Interviewer: The target is a chromosomal replication initiator DnaA C-terminal domain-containing protein, with this sequence: MNDKEKELWRVIDNVIKCCAIELQNGELSITREDVLGKSRAENLVMARCMVVEQMIHAGFSITTIATVLNRTVSAVRHLSKMSYTYISTSRVYRLATAQATLLNKDVEPICI

The starting design is a 72-residue minibinder: MSLKEEIKELRERLKELNILEKLTKENMKKRLKKDKSPYIKEYFEKKLKFLKKVKKEVKQAISELIEEEKQQ

This is the structural model for those sequences.
């Protein structure tokens, strides 16, 4: 795996870490496979929303994000829209997002 | 939940939104130095506009609850 692919997974792993802290009471139960999967569990939906936002923040294109997440562009846009709702309504989401933003501040985008 | 508890919760939410806004502004500056594409600029401007809107709504709610508490 080249250095640019390592940066892509670094975003996902940092989100997982922050979600474990804020959404799981410190228990690491979210995996990369969970994020890529289809479960509608709210903590997993929140994690996916956060990954989408952090990848956009880092400069990844929406098509790259869709490819990484094995989802359609439309699904990625829906996750981004849901992120605004969670920012408004969820304290744990706001805290996890702040932590993830700090961890991901130096991530460089790649094209897949 | 009492008025005092509601005000406290909203103040904490405002602090969290302030943190997110600060981090978003810092990352916008950093990202735009490297990549001046209109997509990146639009993303950050939209997110900051949203955060400003939500903060304004929270501040308004706090003001209304404080006034309600005074009238009790």
């Amino acid at each position: 795996m080249n250095d640019k692919e390592k940066e892509l997974w670094r975003v996902i792993d940092n989100v997982i870490k922050c979600c474990a802290i804020e959404l799981q009471n410190g228990e690491l139960s979210i995996t990369r496979e969970d994020v890529l999967g289809k479960s509608r569990a709210e903590n997993l939906v929140m994690a996916r929303c956060m990954v989408v936002e952090q990848m956009i923040h880092a400069g990844f294109s929406i098509t790259t994000i869709a490819t990484v997440l094995n989802r359609t562009v439309s699904a990625v846009r829906h996750l981004s829209k849901m992120s605004y709702t969670y920012i408004s309504t969820s304290r744990v989401y706001r805290l996890a997002t702040a932590q993830a933003t700090l961890l991901n501040k130096d991530v460089e985008p790649i094209c897949i | 939940m009492s008025l005092k508890e509601e005000i406290k919760e909203l103040r904490e939410r405002l602090k969290e939104l302030n943190i997110l806004e600060k981090l978003t502004k810092e990352n916008m500056k950093k990202r735009l130095k490297k990549d001046k594409s209109p997509y990146i600029k639009e993303y950050f401007e939209k997110k900051l506009k949203f955060l400003k809107k939500v903060k304004k709504e929270v501040k308004q709610a706090i003001s209304e609850l404080i006034e309600e508490e005074k009238q009790q």

How does it sit?

Designer: Its first helix runs along target Arg91 to Leu102 and reaches the loop around Lys105. Its second lies against target Ile56, His57, Tyr84 and Ile87. Every structure and binding outcome here is predicted by computation, not measured. Each candidate is compared with the template, the best design so far.

Interviewer: What do E16D, L20F and F44M do together?

Designer: They give a large predicted loss. In the template, Glu16 forms salt bridges with target Arg91 and Arg94, Leu20 rests on target Arg94, Thr97 and Ala98, and Phe44 meets target His57. The candidate has no reliable pose. Shorter reach at 16 or extra bulk at 20 might matter, but the replacements cannot be separated.

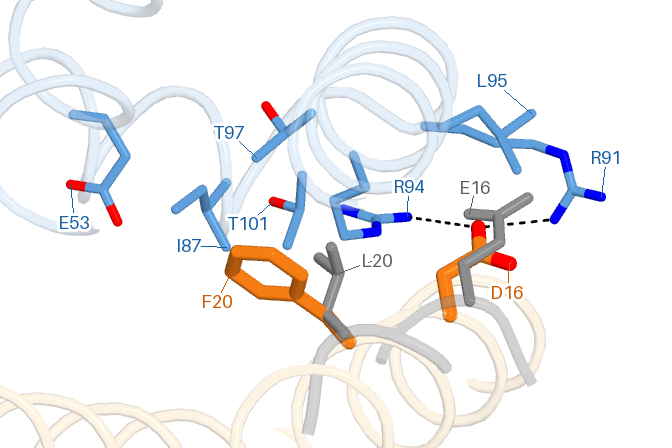
L20F and E16D near target Arg91, Arg94 and Thr97, with old side chains gray, new ones orange and target residues blue. Only one of the repeated predictions is pictured each time, with dashes for its possible hydrogen bonds; the description keeps to bonds found in a majority of the models.

Interviewer: And L20I?

Designer: Predicted binding is essentially unchanged, so the template stays. Isoleucine, which branches closer to the backbone, keeps target Arg94 but loses Thr97 and Ala98. Binder Tyr39 picks up target Ile62, perhaps compensating.

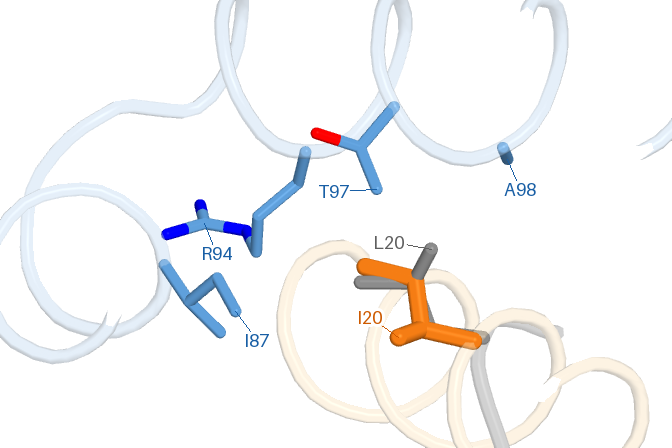
L20I with target Arg94, Thr97 and Ala98.

Interviewer: What about R13Q in the first helix?

Designer: The predicted effect is strongly negative. Arg13 lies against target Arg94 despite their shared positive charge. Neutral glutamine keeps that contact, and binder Tyr39 gains target Ile62, so the contacts do not explain the loss.

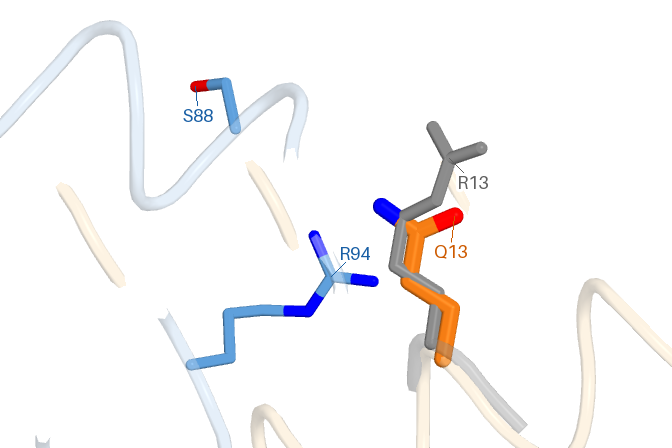
R13Q near target Ser88 and Arg94.

Interviewer: How does Y39I fare?

Designer: It brings a large predicted loss. Tyr39, in the second helix, only grazes target Ile56 and Phe60, yet with isoleucine the binder's placement becomes uncertain. An aromatic ring may suit this spot better than a short, branched chain.

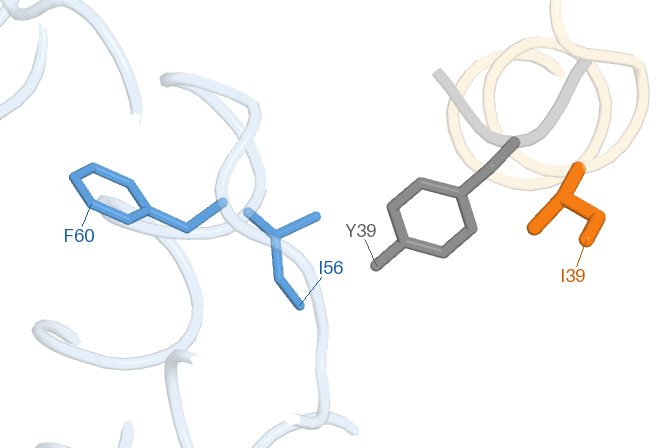
Y39I beside target Ile56 and Phe60.

Interviewer: What happens with R13E?

Designer: A large loss is predicted. Glutamate could in principle pair with target Arg94, but no dependable pose emerges. With glutamine also unfavorable, arginine's length or charge may matter in ways the contacts do not show.

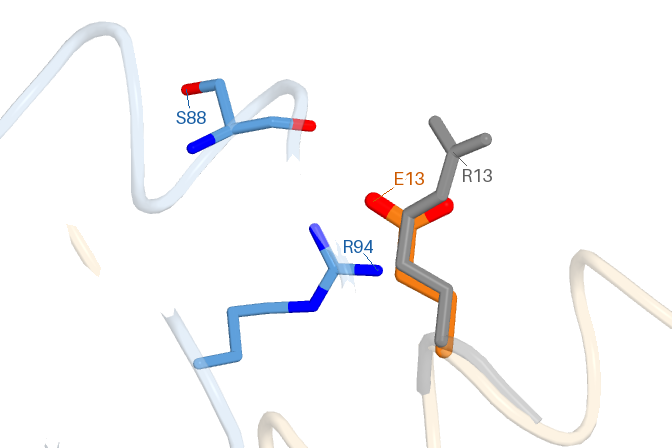
R13E laid onto the template's pose, near target Ser88 and Arg94.

Interviewer: And F50S in the second helix?

Designer: The predicted effect is negative, and large. Phe50 covers target Tyr84 and Ile87, and the serine version finds no settled position. A small polar side chain probably leaves that hydrophobic patch uncovered.

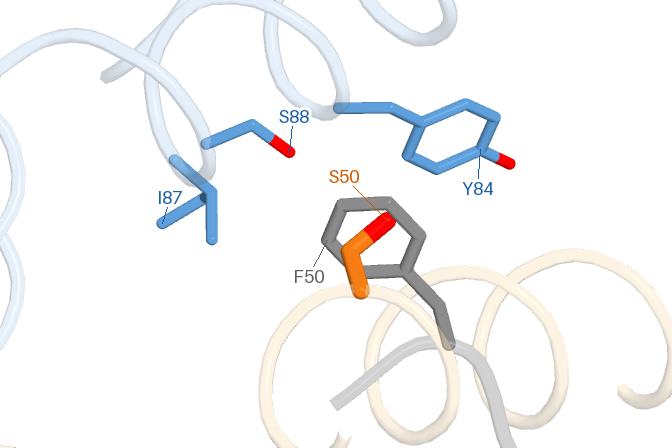
F50S with target Tyr84, Ile87 and Ser88.

Interviewer: What comes of R13Q, L23F and K34Y?

Designer: A large predicted loss. In the template, Leu23 nestles against target Ala98, Thr101 and Leu102, and Lys34 pairs with target Glu108. Tyrosine cannot make that salt bridge, and the new pose is unreliable. But R13Q is costly alone, so this says little about the other replacements.

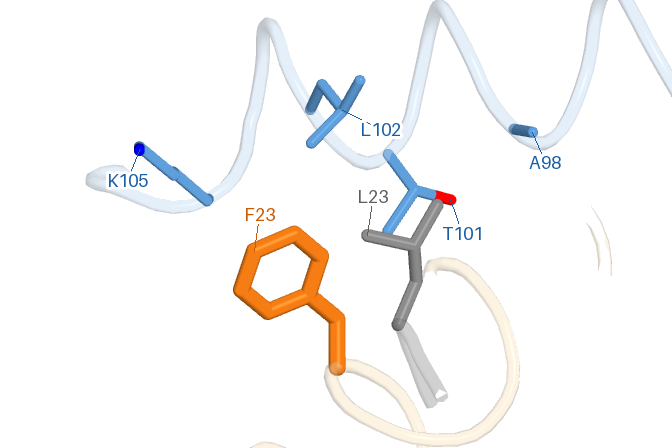
L23F among target Ala98, Thr101, Leu102 and Lys105.

Interviewer: How about F44H?

Designer: It gives a large predicted gain and becomes the template. Histidine keeps phenylalanine's contact with target His57, using a smaller, polar ring. Binder Asn27 shifts its hydrogen bond from His57's side chain to its backbone. Binder Tyr43 trades packing on His57 for a hydrogen bond from its own backbone, and binder Arg31 gains one to the backbone of target Asn104. The benefit may come from this wider resettling.

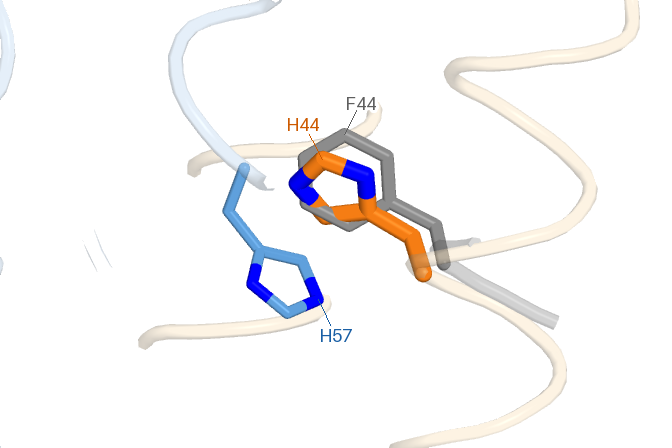
F44H beside target His57.

Interviewer: What does I19W do?

Designer: The prediction is a large loss. Ile19, in the first helix, just brushes target Ala98. With tryptophan no convincing pose remains, possibly because its broad ring has no room there.

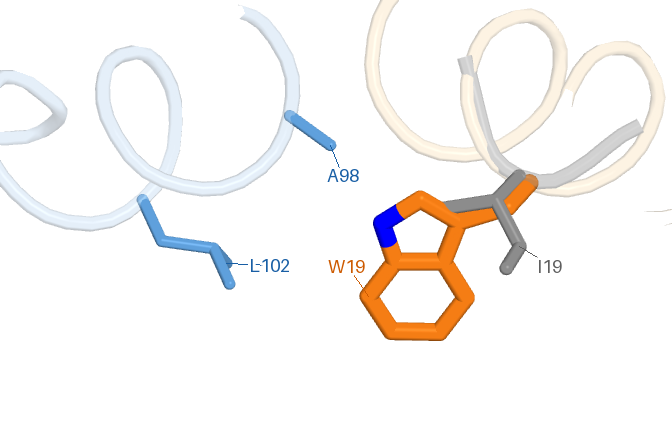
I19W laid onto the template's pose, near target Ala98 and Leu102.

Interviewer: And L20W with Y43L and L51F?

Designer: Their predicted effect is heavily negative. The template's Leu20 sits along target Arg94 to Ala98, Tyr43 leans on target Ile56, and Leu51 skims target Ile87. The candidate cannot be placed reliably. Larger rings at 20 and 51 could crowd the interface, though no replacement is isolated.

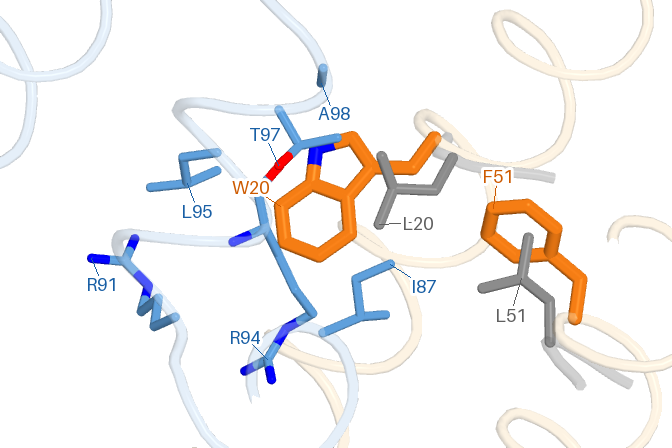
L20W and L51F laid onto the template's pose, near target Ile87, Arg94 and Ala98.

Interviewer: What about K30R, Y39F and Y43Q?

Designer: These give a clear predicted gain, and all enter the template. Arg30 rests against target Lys105, giving up lysine's hydrogen bond to that backbone and its salt bridge with target Asp106. Phe39, without tyrosine's hydroxyl, settles on target Ile56, where Tyr39 has no steady contact. Gln43 keeps the Ile56 contact and the backbone hydrogen bond to target His57, while binder Arg31 gains a bond to His57's backbone. Better hydrophobic cover of Ile56 may help, but the credit belongs to the set.

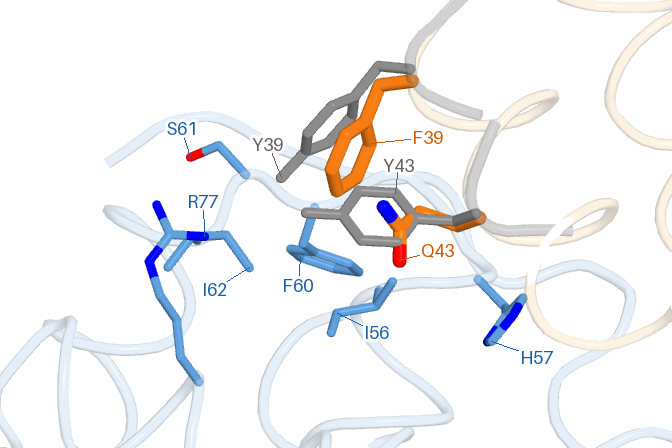
Y43Q and Y39F near target Ile56, His57 and Phe60.

Interviewer: How do E16W, L20W and R30D fare?

Designer: They produce a large predicted loss, with no trustworthy pose. Tryptophan cannot reproduce Glu16's salt bridges to the target arginines, and it adds bulk at 20. Aspartate is much shorter than the Arg30 that reaches target Lys105. Any of these could contribute.

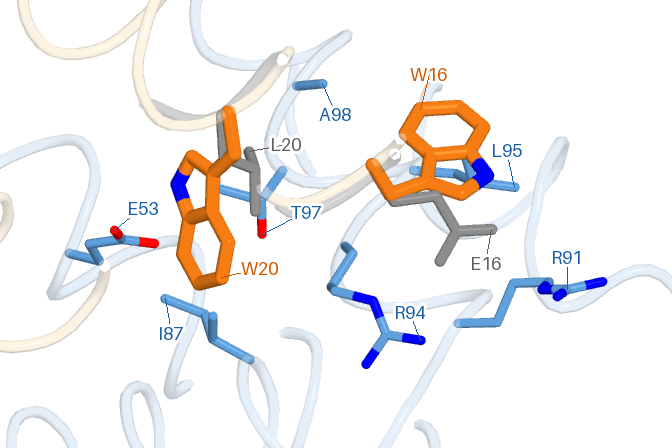
L20W and E16W laid onto the template's pose, near target Arg91, Arg94 and Ala98.

Interviewer: And I19V, H44Q and F50Y?

Designer: The predicted effect is sharply negative. Valine shortens a side chain near target Ala98, glutamine removes the ring against target His57, and tyrosine adds a hydroxyl by target Tyr84 and Ile87. The pose is too uncertain to tell which matters.

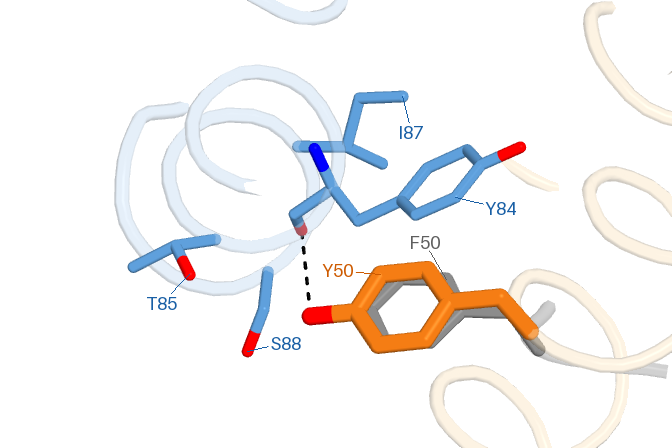
F50Y with target Tyr84, Thr85, Ile87 and Ser88.

Interviewer: What follows from E16L, F50Y and L51Y?

Designer: A large predicted loss, without a well-defined pose. Leucine offers no negative charge to target Arg91 and Arg94, and the tyrosines bring polar tips near hydrophobic target Ile87. Either explanation is plausible.

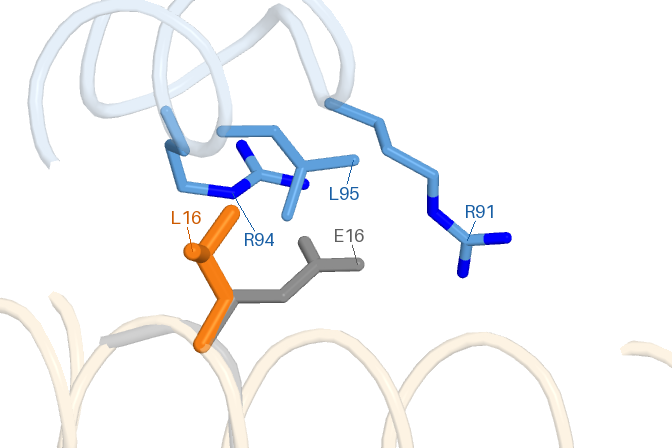
E16L laid onto the template's pose, near target Arg91, Arg94 and Leu95.

Interviewer: What about L20F, R30K and V54T?

Designer: Predicted binding suffers a large loss. Lysine returns at 30, near target Lys105, threonine adds polarity where Val54 grazes target Ser88, and no firm placement results. Every candidate with a ring at 20 has a large predicted loss, suggesting limited room, though each carries other replacements.

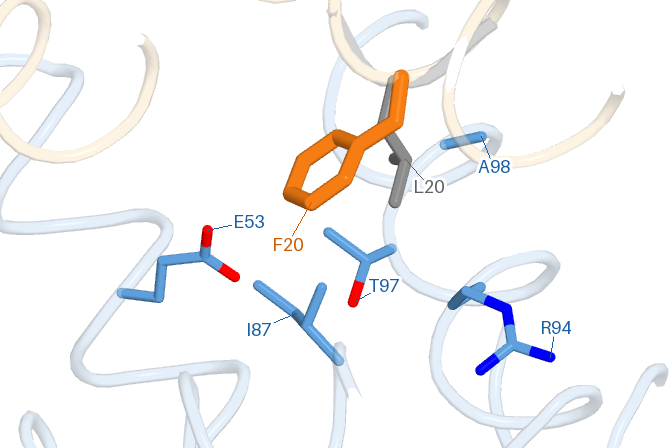
L20F laid onto the template's pose, near target Arg94, Thr97 and Ala98.

Interviewer: And N27E?

Designer: Its predicted effect is strongly negative. Asn27, in the first helix, now rests on target Thr101, and glutamate leaves the pose unresolved. A longer, charged side chain may be hard to accommodate between Thr101 and target His57.

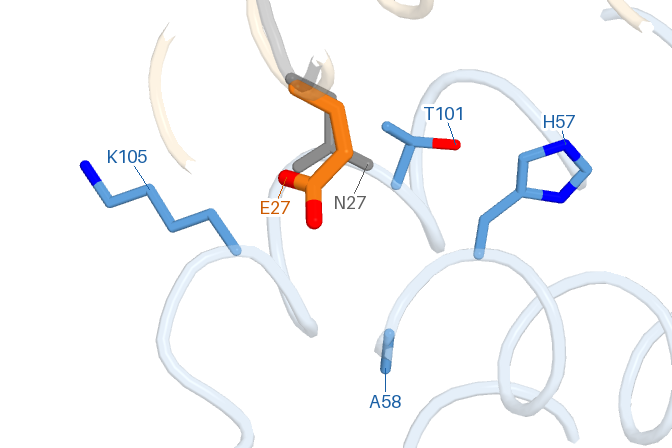
N27E laid onto the template's pose, among target His57, Ala58, Thr101 and Lys105.

Interviewer: How does K22I fare?

Designer: It shows a large predicted loss. Neither side chain at this first-helix position steadily touches the target. Yet binder Arg31 loses its hydrogen bond to the backbone of target Lys105, and binder Lys46 leaves target Tyr84. The effect seems indirect, and the contacts do not reveal its origin.

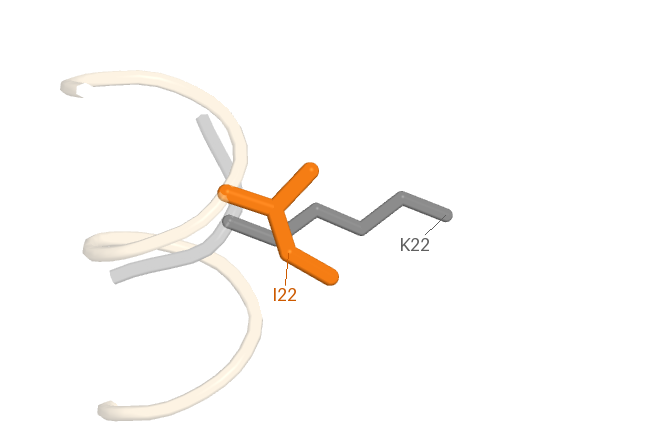
K22I, with no target residue close enough to draw.

Interviewer: And L17W?

Designer: The result is a clear predicted loss. Tryptophan keeps leucine's contact with target Arg94 and adds Ile87, while binder Lys47 gains a backbone hydrogen bond to target Tyr84. However, binder Glu16 loses its packing and salt bridge with Arg94, and binder Arg13 shifts from Arg94 to the likewise positive Arg91. That disruption probably outweighs the added contacts.

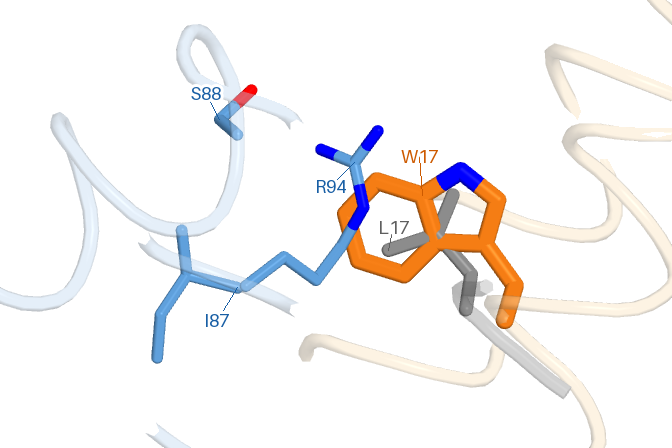
L17W with target Ile87, Ser88 and Arg94.

Interviewer: Which design is best overall?

Designer: The one carrying F44H, K30R, Y39F and Y43Q, with a large predicted gain over the start and a confidently modeled interface: MSLKEEIKELRERLKELNILEKLTKENMKRRLKKDKSPFIKEQHEKKLKFLKKVKKEVKQAISELIEEEKQQ

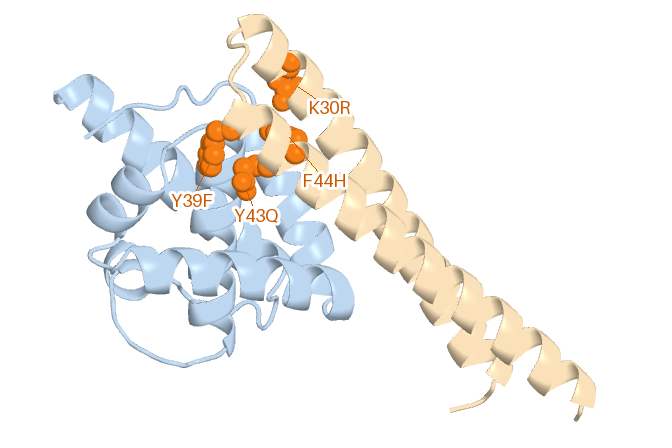
The final complex, target pale blue and binder pale orange, with side chains that differ from the start as orange spheres.

Interviewer: What does this target want from a binder?

Designer: On the first helix, the predictions favor arginine at 13 and moderate aliphatic side chains at 17, 19 and 20. Glu16 pairs with target Arg91 and Arg94, and Leu23 covers target Ala98 and Leu102, although neither is tested alone. Neutral Asn27 suits target Thr101, Arg31 bonds to the target backbone at His57, Asn104, Lys105 and Val107, and Lys34 meets target Glu108.

On the second helix, they favor histidine at 44 against target His57 and phenylalanine at 50 over target Tyr84 and Ile87, with Lys47 pairing with target Glu53. Phe39 and Gln43 on target Ile56 are favored as a set with Arg30.

They argue against tryptophan at 17 or 19, glutamine or glutamate at 13, glutamate at 27, isoleucine at 22 or 39, serine at 50 and, more tentatively, aromatic rings at 20.